# Substitutions in a minibinder against an SCP2 domain

The target is an SCP2 sterol-binding domain-containing protein from an Alphaproteobacteria bacterium.

Target sequence: MTLDTLIARFQDKLKTHPDFRATVKFDLGADGILLVDSTSRPGKVAAQDGEAQLTLTLAKDLLLGFMAGTKDPNVAYLTGKLKVKGPMGLAMKLNALLED

Starting binder: SLTPEEEARYQKIYRKELDAVKKELEALVEEMKAQKGKTPDDEIAIRRGETLKRKAQEIIDDPEVDAKGLKSSVEVVENMIKFLKQAIARLKAQ

Here is the predicted structure of the unmutated complex.
């Protein structure tokens, strides 16, 4: 699954979660950065850096595993393979979106 | 870096600690459920606490999780405990 596929899947998630309004950055290390901006509609997902309310740091293959259902975001978060920086309340809303 | 003997010792220590904070998390989730005046965000926090409690047990039981992962899990559960304590205090004050 490529970054373009991740972008498309996140765009679909935003469509089905219109009450999620935030800026989120996925820092994939050497594989780049995905920036999600859903503070206005339609929400935007792009392969670019920027400021965000939440920053999630994880390997690209781990994020692909979340989308494929082969990896559990909760276990990854607990064990430190997914790091989250930002307000906990917003992070919980994002986790609910990712689990749906 | 840890020797194999140190790794095994810290894994045992952190599993015990994770079990302890998991039990505290469970108690706080039950206390929060009993509060009146909860918002939808409070309900999200309750479900999150329930999920983390269940996943912490899976981590305790997983022999492949190393000491670093176990220590991280303790810290994550401790942060959720702090969050729930603050939410409970707010709900009791209203």
């Amino acid at each position: 699954m490529t970054l373009d596929t991740l972008i498309a899947r996140f765009q679909d998630k935003l469509k089905t979660h219109p009450d999620f309004r935030a800026t989120v950055k996925f820092d994939l290390g050497a594989d780049g950065i995905l920036l999600v901006d859903s503070t206005s509609r339609p929400g935007k997902v792009a392969a670019q850096d920027g400021e965000a309310q939440l920053t999630l740091t994880l390997a690209k293959d781990l994020l692909l595993g979340f989308m494929a259902g082969t990896k559990d975001p909760n276990v990854a978060y607990l064990t430190g393979k997914l790091k989250v920086k930002g307000p906990m309340g917003l992070a919980m809303k994002l986790n609910a979106l990712l689990e749906d | 870096s840890l020797t194999p003997e140190e790794e095994a010792r810290y894994q045992k220590i952190y599993r015990k600690e994770l079990d302890a904070v998991k039990k505290e998390l469970e108690a706080l989730v039950e206390e929060m459920k009993a509060q009146k005046g909860k918002t939808p965000d409070d309900e999200i926090a309750i479900r999150r606490g329930e999920t983390l409690k269940r996943k912490a047990q899976e981590i305790i039981d997983d022999p492949e999780v190393d000491a670093k992962g176990l220590k991280s899990s303790v810290e994550v559960v401790e942060n959720m405990i702090k969050f729930l304590k603050q939410a409970i205090a707010r709900l009791k004050a209203q």

All structures and outcomes here are computed predictions, and none has been tested by experiment.

## Step 1: Asp61 to Asn, Phe83 to Tyr

Asparagine in place of the binder's Asp61, with tyrosine in place of Phe83, gives a predicted gain. Position 61, in helix 2, has no lasting target contact either way. In helix 3, the new ring rests against target Met88 and Met92 like the old one, and binder Ala45 now reaches Met92 too. Neither substitution can be credited alone, and both enter the template, the best design so far.

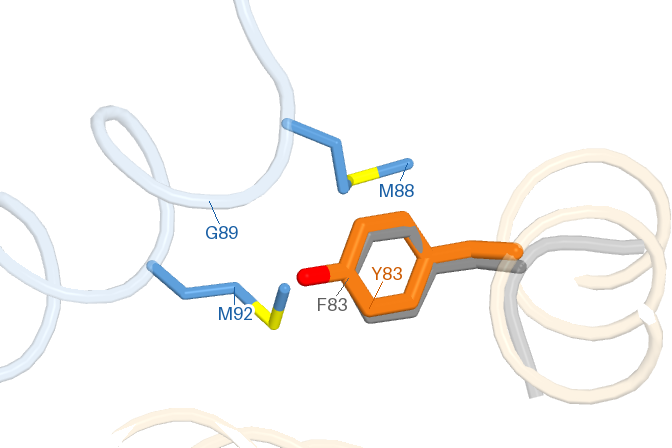
Tyrosine in place of Phe83 by target Met88, Gly89 and Met92, with the old side chain gray, the new one orange and the target blue. Dashes in these pictures mark polar contacts in a single prediction; a bond that most other predictions lack is treated as absent in the text.

## Step 2: Ser73 to Asn, Val76 to Tyr

Asparagine in place of Ser73 and tyrosine in place of Val76 bring a large predicted loss. In the template's helix 3, Ser73 hydrogen-bonds to the backbone of target Leu78, while Val76 lies against target Tyr77 and Leu78. The variant cannot be placed reliably, perhaps because larger side chains crowd this close approach. Both are dropped.

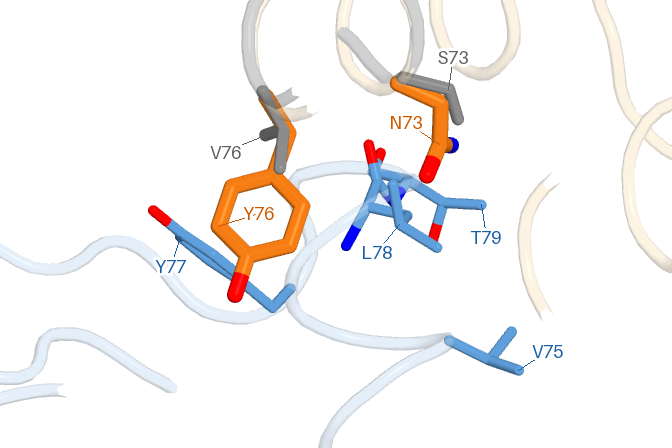
Asn73 and Tyr76, laid onto the earlier pose, near target Val75, Tyr77, Leu78 and Thr79.

## Step 3: Asn79 to Asp

Aspartate in place of Asn79 is favored by the calculation and joins the template. Both residues only graze target Met88 from helix 3, so the contacts do not explain the gain. The added negative charge may play a part.

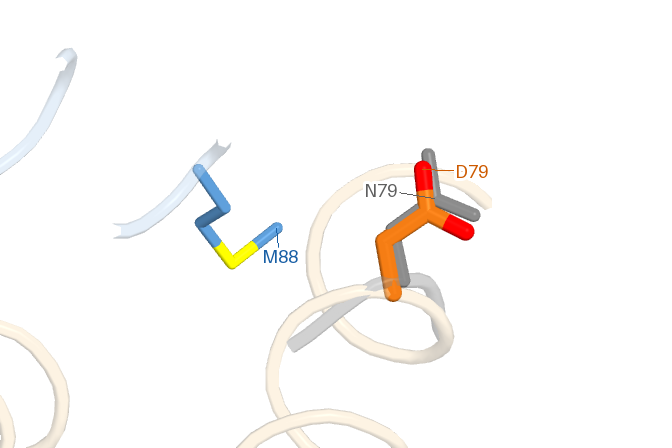
Aspartate in place of Asn79, beside target Met88.

## Step 4: Ile44 to His, Ala56 to Arg

With histidine in place of Ile44 and arginine in place of Ala56, the design is a far poorer predicted binder and is set aside. In helix 2, Ile44 leans on target Met92 and Ala56 just brushes target Leu78. The variant has no trustworthy binding geometry. Either more polar side chain could be unwelcome on these greasy surfaces.

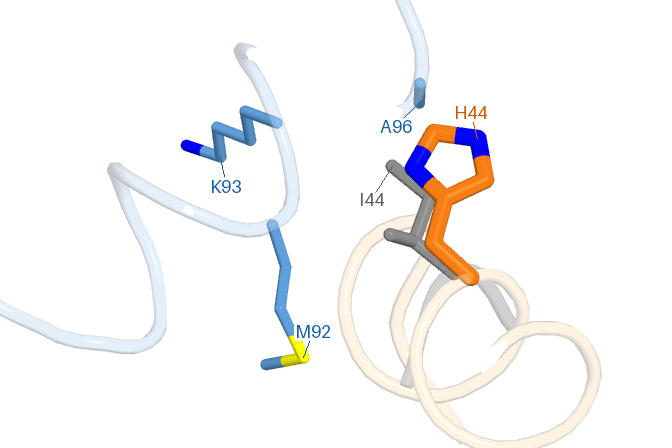
Histidine in place of Ile44, laid onto the earlier pose, near target Met92, Lys93 and Ala96.

## Step 5: Ile59 to Met

Methionine in place of Ile59 is expected to hurt badly, so isoleucine stays. From helix 2, Ile59 meets target Leu78 and Thr79, whereas methionine keeps only Thr79. In this template, a flexible chain seems to fill the space less well than a branched one.

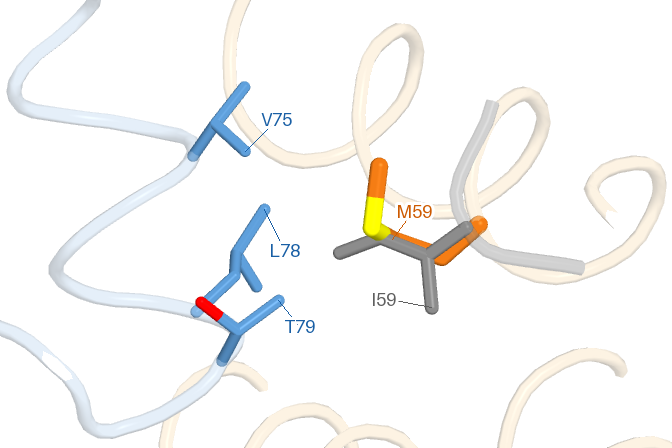
Methionine in place of Ile59, near target Val75, Leu78 and Thr79.

## Step 6: Arg48 to His

Histidine in place of Arg48 makes a better predicted binder and is carried forward. The helix 2 arginine hydrogen-bonds to target Asn74 and lies along Tyr77, Met92 and Asn95. Histidine gives up Asn74 and Tyr77, keeps Met92, and hydrogen-bonds to Asn95. A compact polar ring may suit this spot better than a long charged chain, despite touching less of the target.

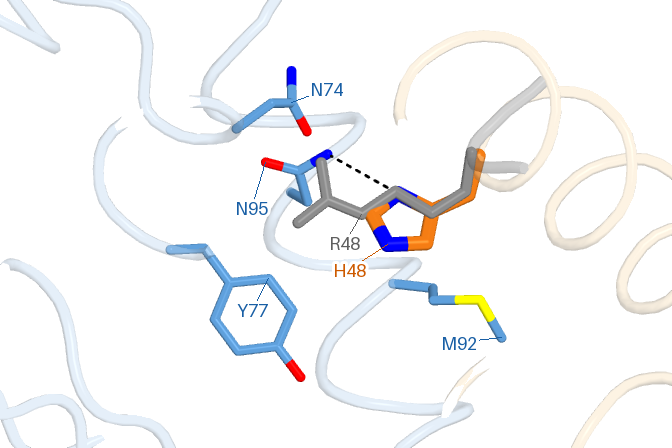
Histidine in place of Arg48, with target Asn74, Tyr77, Met92 and Asn95.

## Step 7: Ile59 to Met, with His48 present

Methionine in place of Ile59 leaves the prediction about level on this template, and is not adopted. It again loses target Leu78 and keeps Thr79, but now also reaches Val75, while binder Lys55 no longer nestles against target Asp72. The Val75 contact may compensate. A substitution's effect can evidently depend on its background.

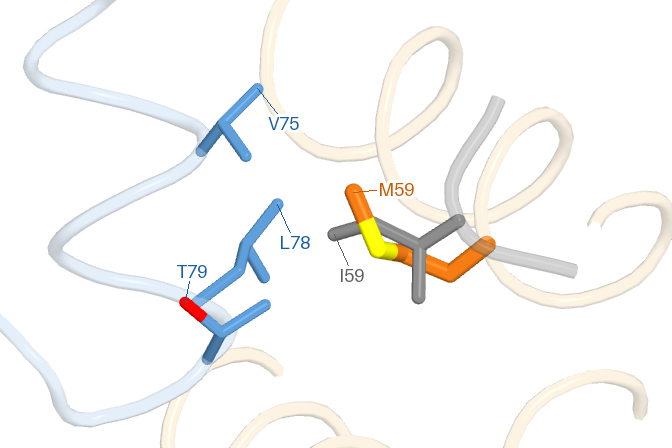
Methionine in place of Ile59, beside target Val75, Leu78 and Thr79.

## Step 8: Tyr83 to Leu

Leucine in place of Tyr83 is disfavored by the calculation. The template's tyrosine spans target Met88, Gly89 and Met92, but leucine reaches only Met88, and binder Met80 loses Met92 as well. A broad ring probably covers this patch better, and tyrosine remains.

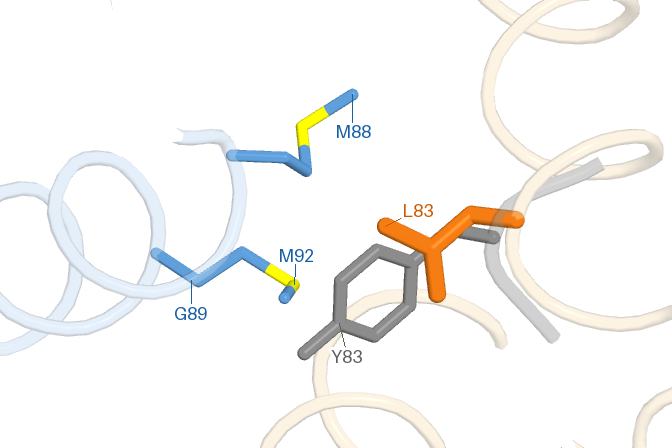
Leucine in place of Tyr83, with target Met88, Gly89 and Met92.

## Step 9: Leu52 to Tyr, Ser73 to Leu

Tyrosine in place of Leu52, together with leucine in place of Ser73, causes a large predicted loss. Both original residues contact target Leu78, from helices 2 and 3 respectively. The variant finds no dependable placement and is discarded. Crowding around Leu78 is plausible, as is the loss of serine's hydroxyl.

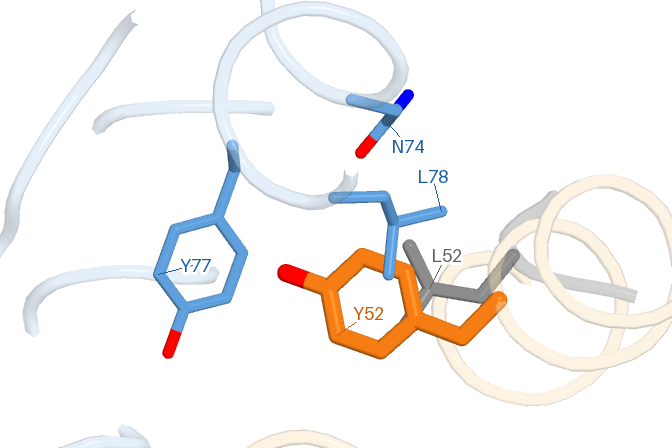
Tyrosine in place of Leu52, near target Asn74, Tyr77 and Leu78.

## Step 10: Ile59 to Glu

Glutamate in place of Ile59 is strongly disfavored by the calculation, and the template stands. The contacts with target Leu78 and Thr79 vanish, glutamate finds no stable partner, and the binder sits differently. A carboxylate is probably too costly to bury against this largely nonpolar surface.

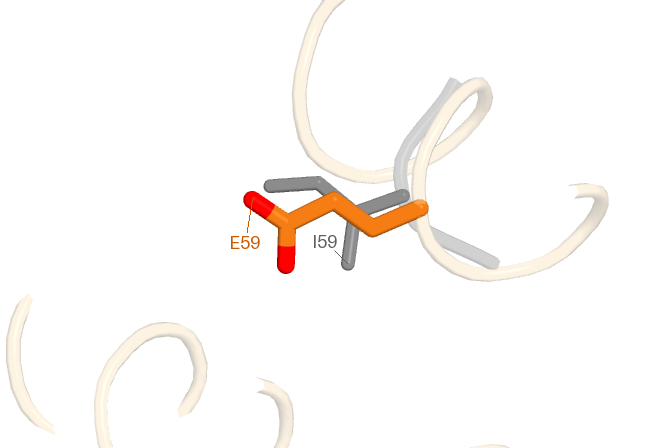
Glutamate in place of Ile59, with the old binder laid onto the new pose and no target residue close enough to draw.

## Step 11: His48 to Phe, Leu52 to Trp

Phenylalanine in place of His48 and tryptophan in place of Leu52 yield a poorer predicted binder, so neither is kept. Phe48 touches target Met92 and Asn95 but cannot supply histidine's hydrogen bond. Trp52 retains target Leu78, adds Tyr77 and hydrogen-bonds to Asn74, while binder Lys55 loses its packing against target Asp72. The wider contact may not repay these losses.

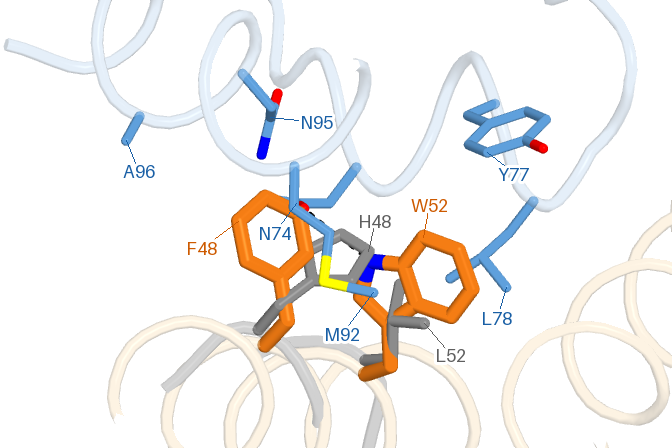
Phe48 and Trp52 among target Asn74, Tyr77, Leu78, Met92, Asn95 and Ala96.

## Step 12: Asp79 to Glu

Glutamate in place of Asp79 makes little predicted difference, and aspartate stays. Each only skims target Met88. At this edge of the interface, the length of the acidic side chain seems unimportant.

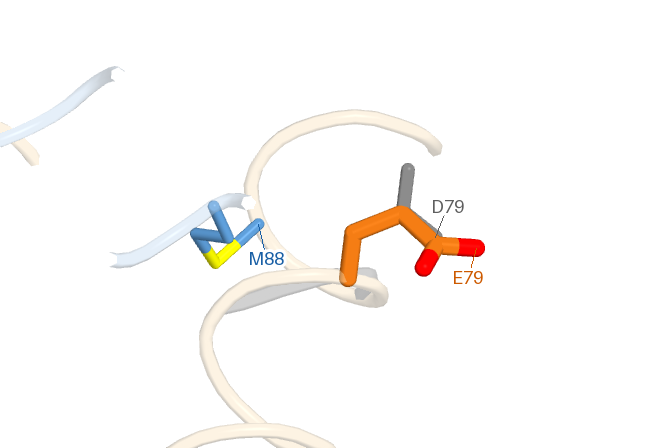
Glutamate in place of Asp79, beside target Met88.

## Step 13: Ile59 to Ser, Ser73 to Leu

Serine in place of Ile59, with leucine in place of Ser73, is expected to hurt greatly and is not retained. No reliable complex emerges. The pair removes both a nonpolar cover for target Leu78 and Thr79 and a hydroxyl that bonds to the Leu78 backbone, and either could be responsible.

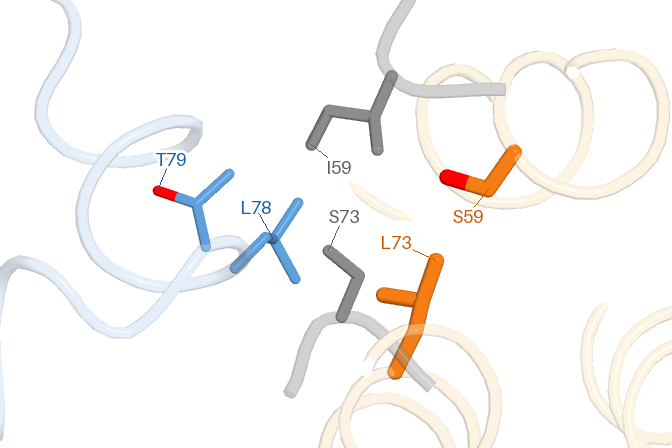
Ser59 and Leu73, with target Leu78 and Thr79.

## Step 14: Tyr83 to Ile

Isoleucine in place of Tyr83 produces a predicted loss, so the template keeps its ring. Isoleucine scarcely reaches target Met88, and the interface shifts. Binder Ala45 and Met80 leave target Met92, and the salt bridge from binder Asp41 to target Lys93 breaks. Binder Ile44, His48 and Lys55 pick up target Gly89, Met88 and Asn74 respectively, apparently without making up the difference.

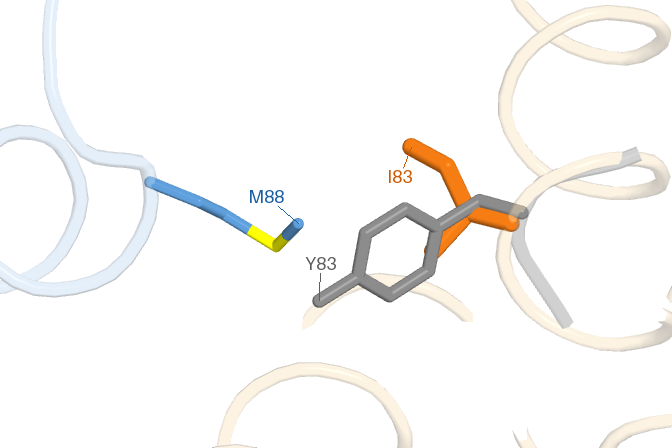
Isoleucine in place of Tyr83 near target Met88, with the old binder laid onto the new pose.

## Step 15: Val77 to Lys

Lysine in place of Val77 makes a much poorer predicted binder and is dropped. The helix 3 valine hardly meets target Leu78, whereas lysine presses against it, and binder Lys55 loses its packing with target Asp72. Bringing a long, charged side chain up to the leucine probably costs more than the contact returns.

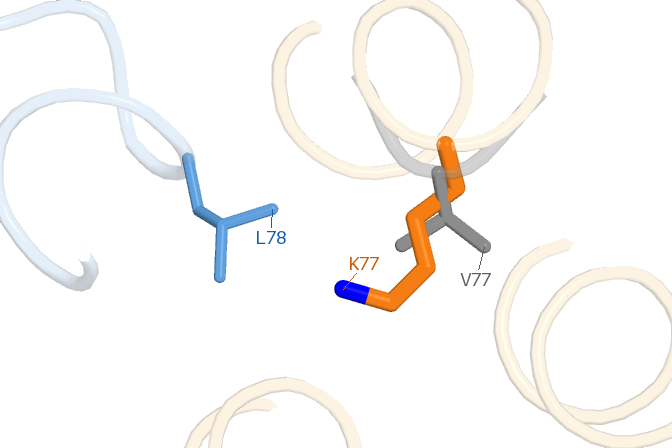
Lysine in place of Val77, beside target Leu78.

## Step 16: Ser73 to Ile, Tyr83 to Phe

The calculation disfavors isoleucine in place of Ser73 combined with phenylalanine in place of Tyr83, and the template is unchanged. Phe83 preserves the contacts with target Met88, Gly89 and Met92. Ile73 keeps the main-chain hydrogen bond to target Leu78 but lacks serine's side-chain bond. Binder Ile59 gains target Val75, while binder Lys55 stops resting on Asp72 and Val75. The contacts suggest position 73 as the cause, without isolating it.

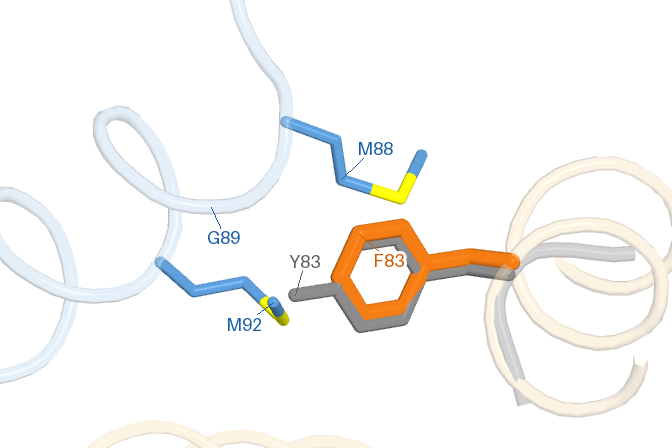
Phenylalanine in place of Tyr83, with target Met88, Gly89 and Met92.

## Step 17: Asp41 to Glu

Glutamate in place of Asp41 is about neutral in the calculation and is not taken up. The helix 2 aspartate forms a salt bridge with target Lys93, while glutamate simply lies against that lysine. The exact pairing therefore seems dispensable, at least with an acid still nearby.

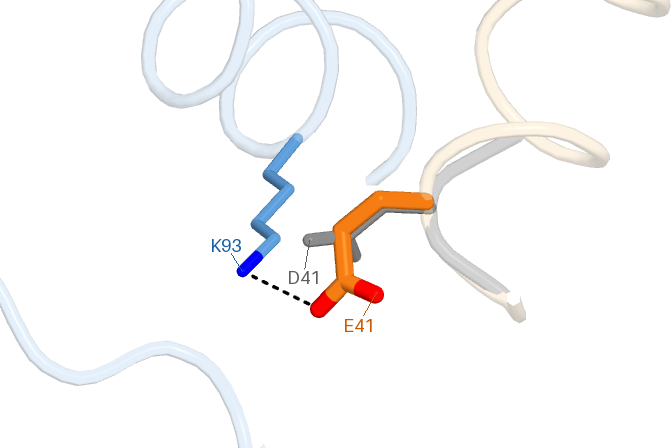
Glutamate in place of Asp41, beside target Lys93.

## Step 18: Met80 to Phe

Phenylalanine in place of Met80 brings no clear predicted gain or loss, and methionine stays. From helix 3, the ring keeps target Met92 and adds Met88. Either large nonpolar side chain appears adequate here.

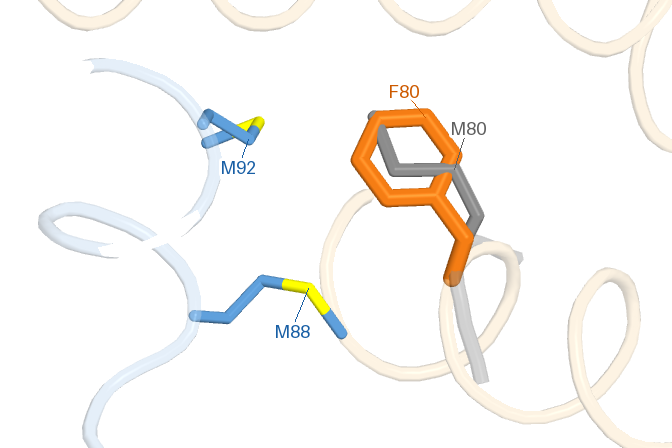
Phenylalanine in place of Met80, with target Met88 and Met92.

## The resulting design

The best design is the template from step 6, carrying His48, Asn61, Asp79 and Tyr83. It is a far better predicted binder than the starting design, and its interface is modelled with confidence.

Final binder: SLTPEEEARYQKIYRKELDAVKKELEALVEEMKAQKGKTPDDEIAIRHGETLKRKAQEIINDPEVDAKGLKSSVEVVEDMIKYLKQAIARLKAQ

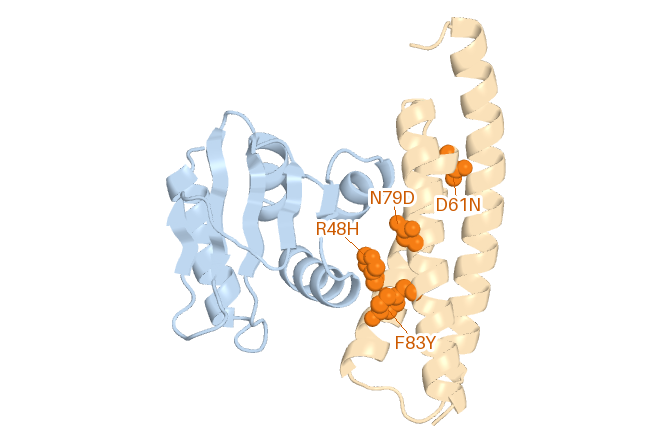
The whole final complex, with the target pale blue, the binder pale orange and the side chains that differ from the start as orange spheres.

## What this target wants from a binder

The predictions favor a binder whose helices 2 and 3 cover two largely nonpolar patches. Around target Leu78, they favor a close fit from binder Leu52, Ile59 and Val76, with Ser72 and Ser73 hydrogen-bonding to the target backbone. Position 59 does best with a hydrophobic side chain, and isoleucine is more dependable than methionine. Every variant replacing Ser73 fares worse, though each carries a second substitution.

Around target Met88 and Met92, the predictions favor an aromatic ring at binder position 83, supported by nonpolar Ile44, Ala45 and methionine or phenylalanine at 80. Histidine is preferred at 48, where it touches target Met92 and hydrogen-bonds to Asn95. At the margins, either acid serves at 41 and 79, and binder Lys55 pairs with target Asp72.

The calculations argue against leucine or isoleucine at 83, charged side chains at 59 or 77, and, more tentatively, added bulk around target Leu78. Extra contact alone does not reliably bring a predicted gain.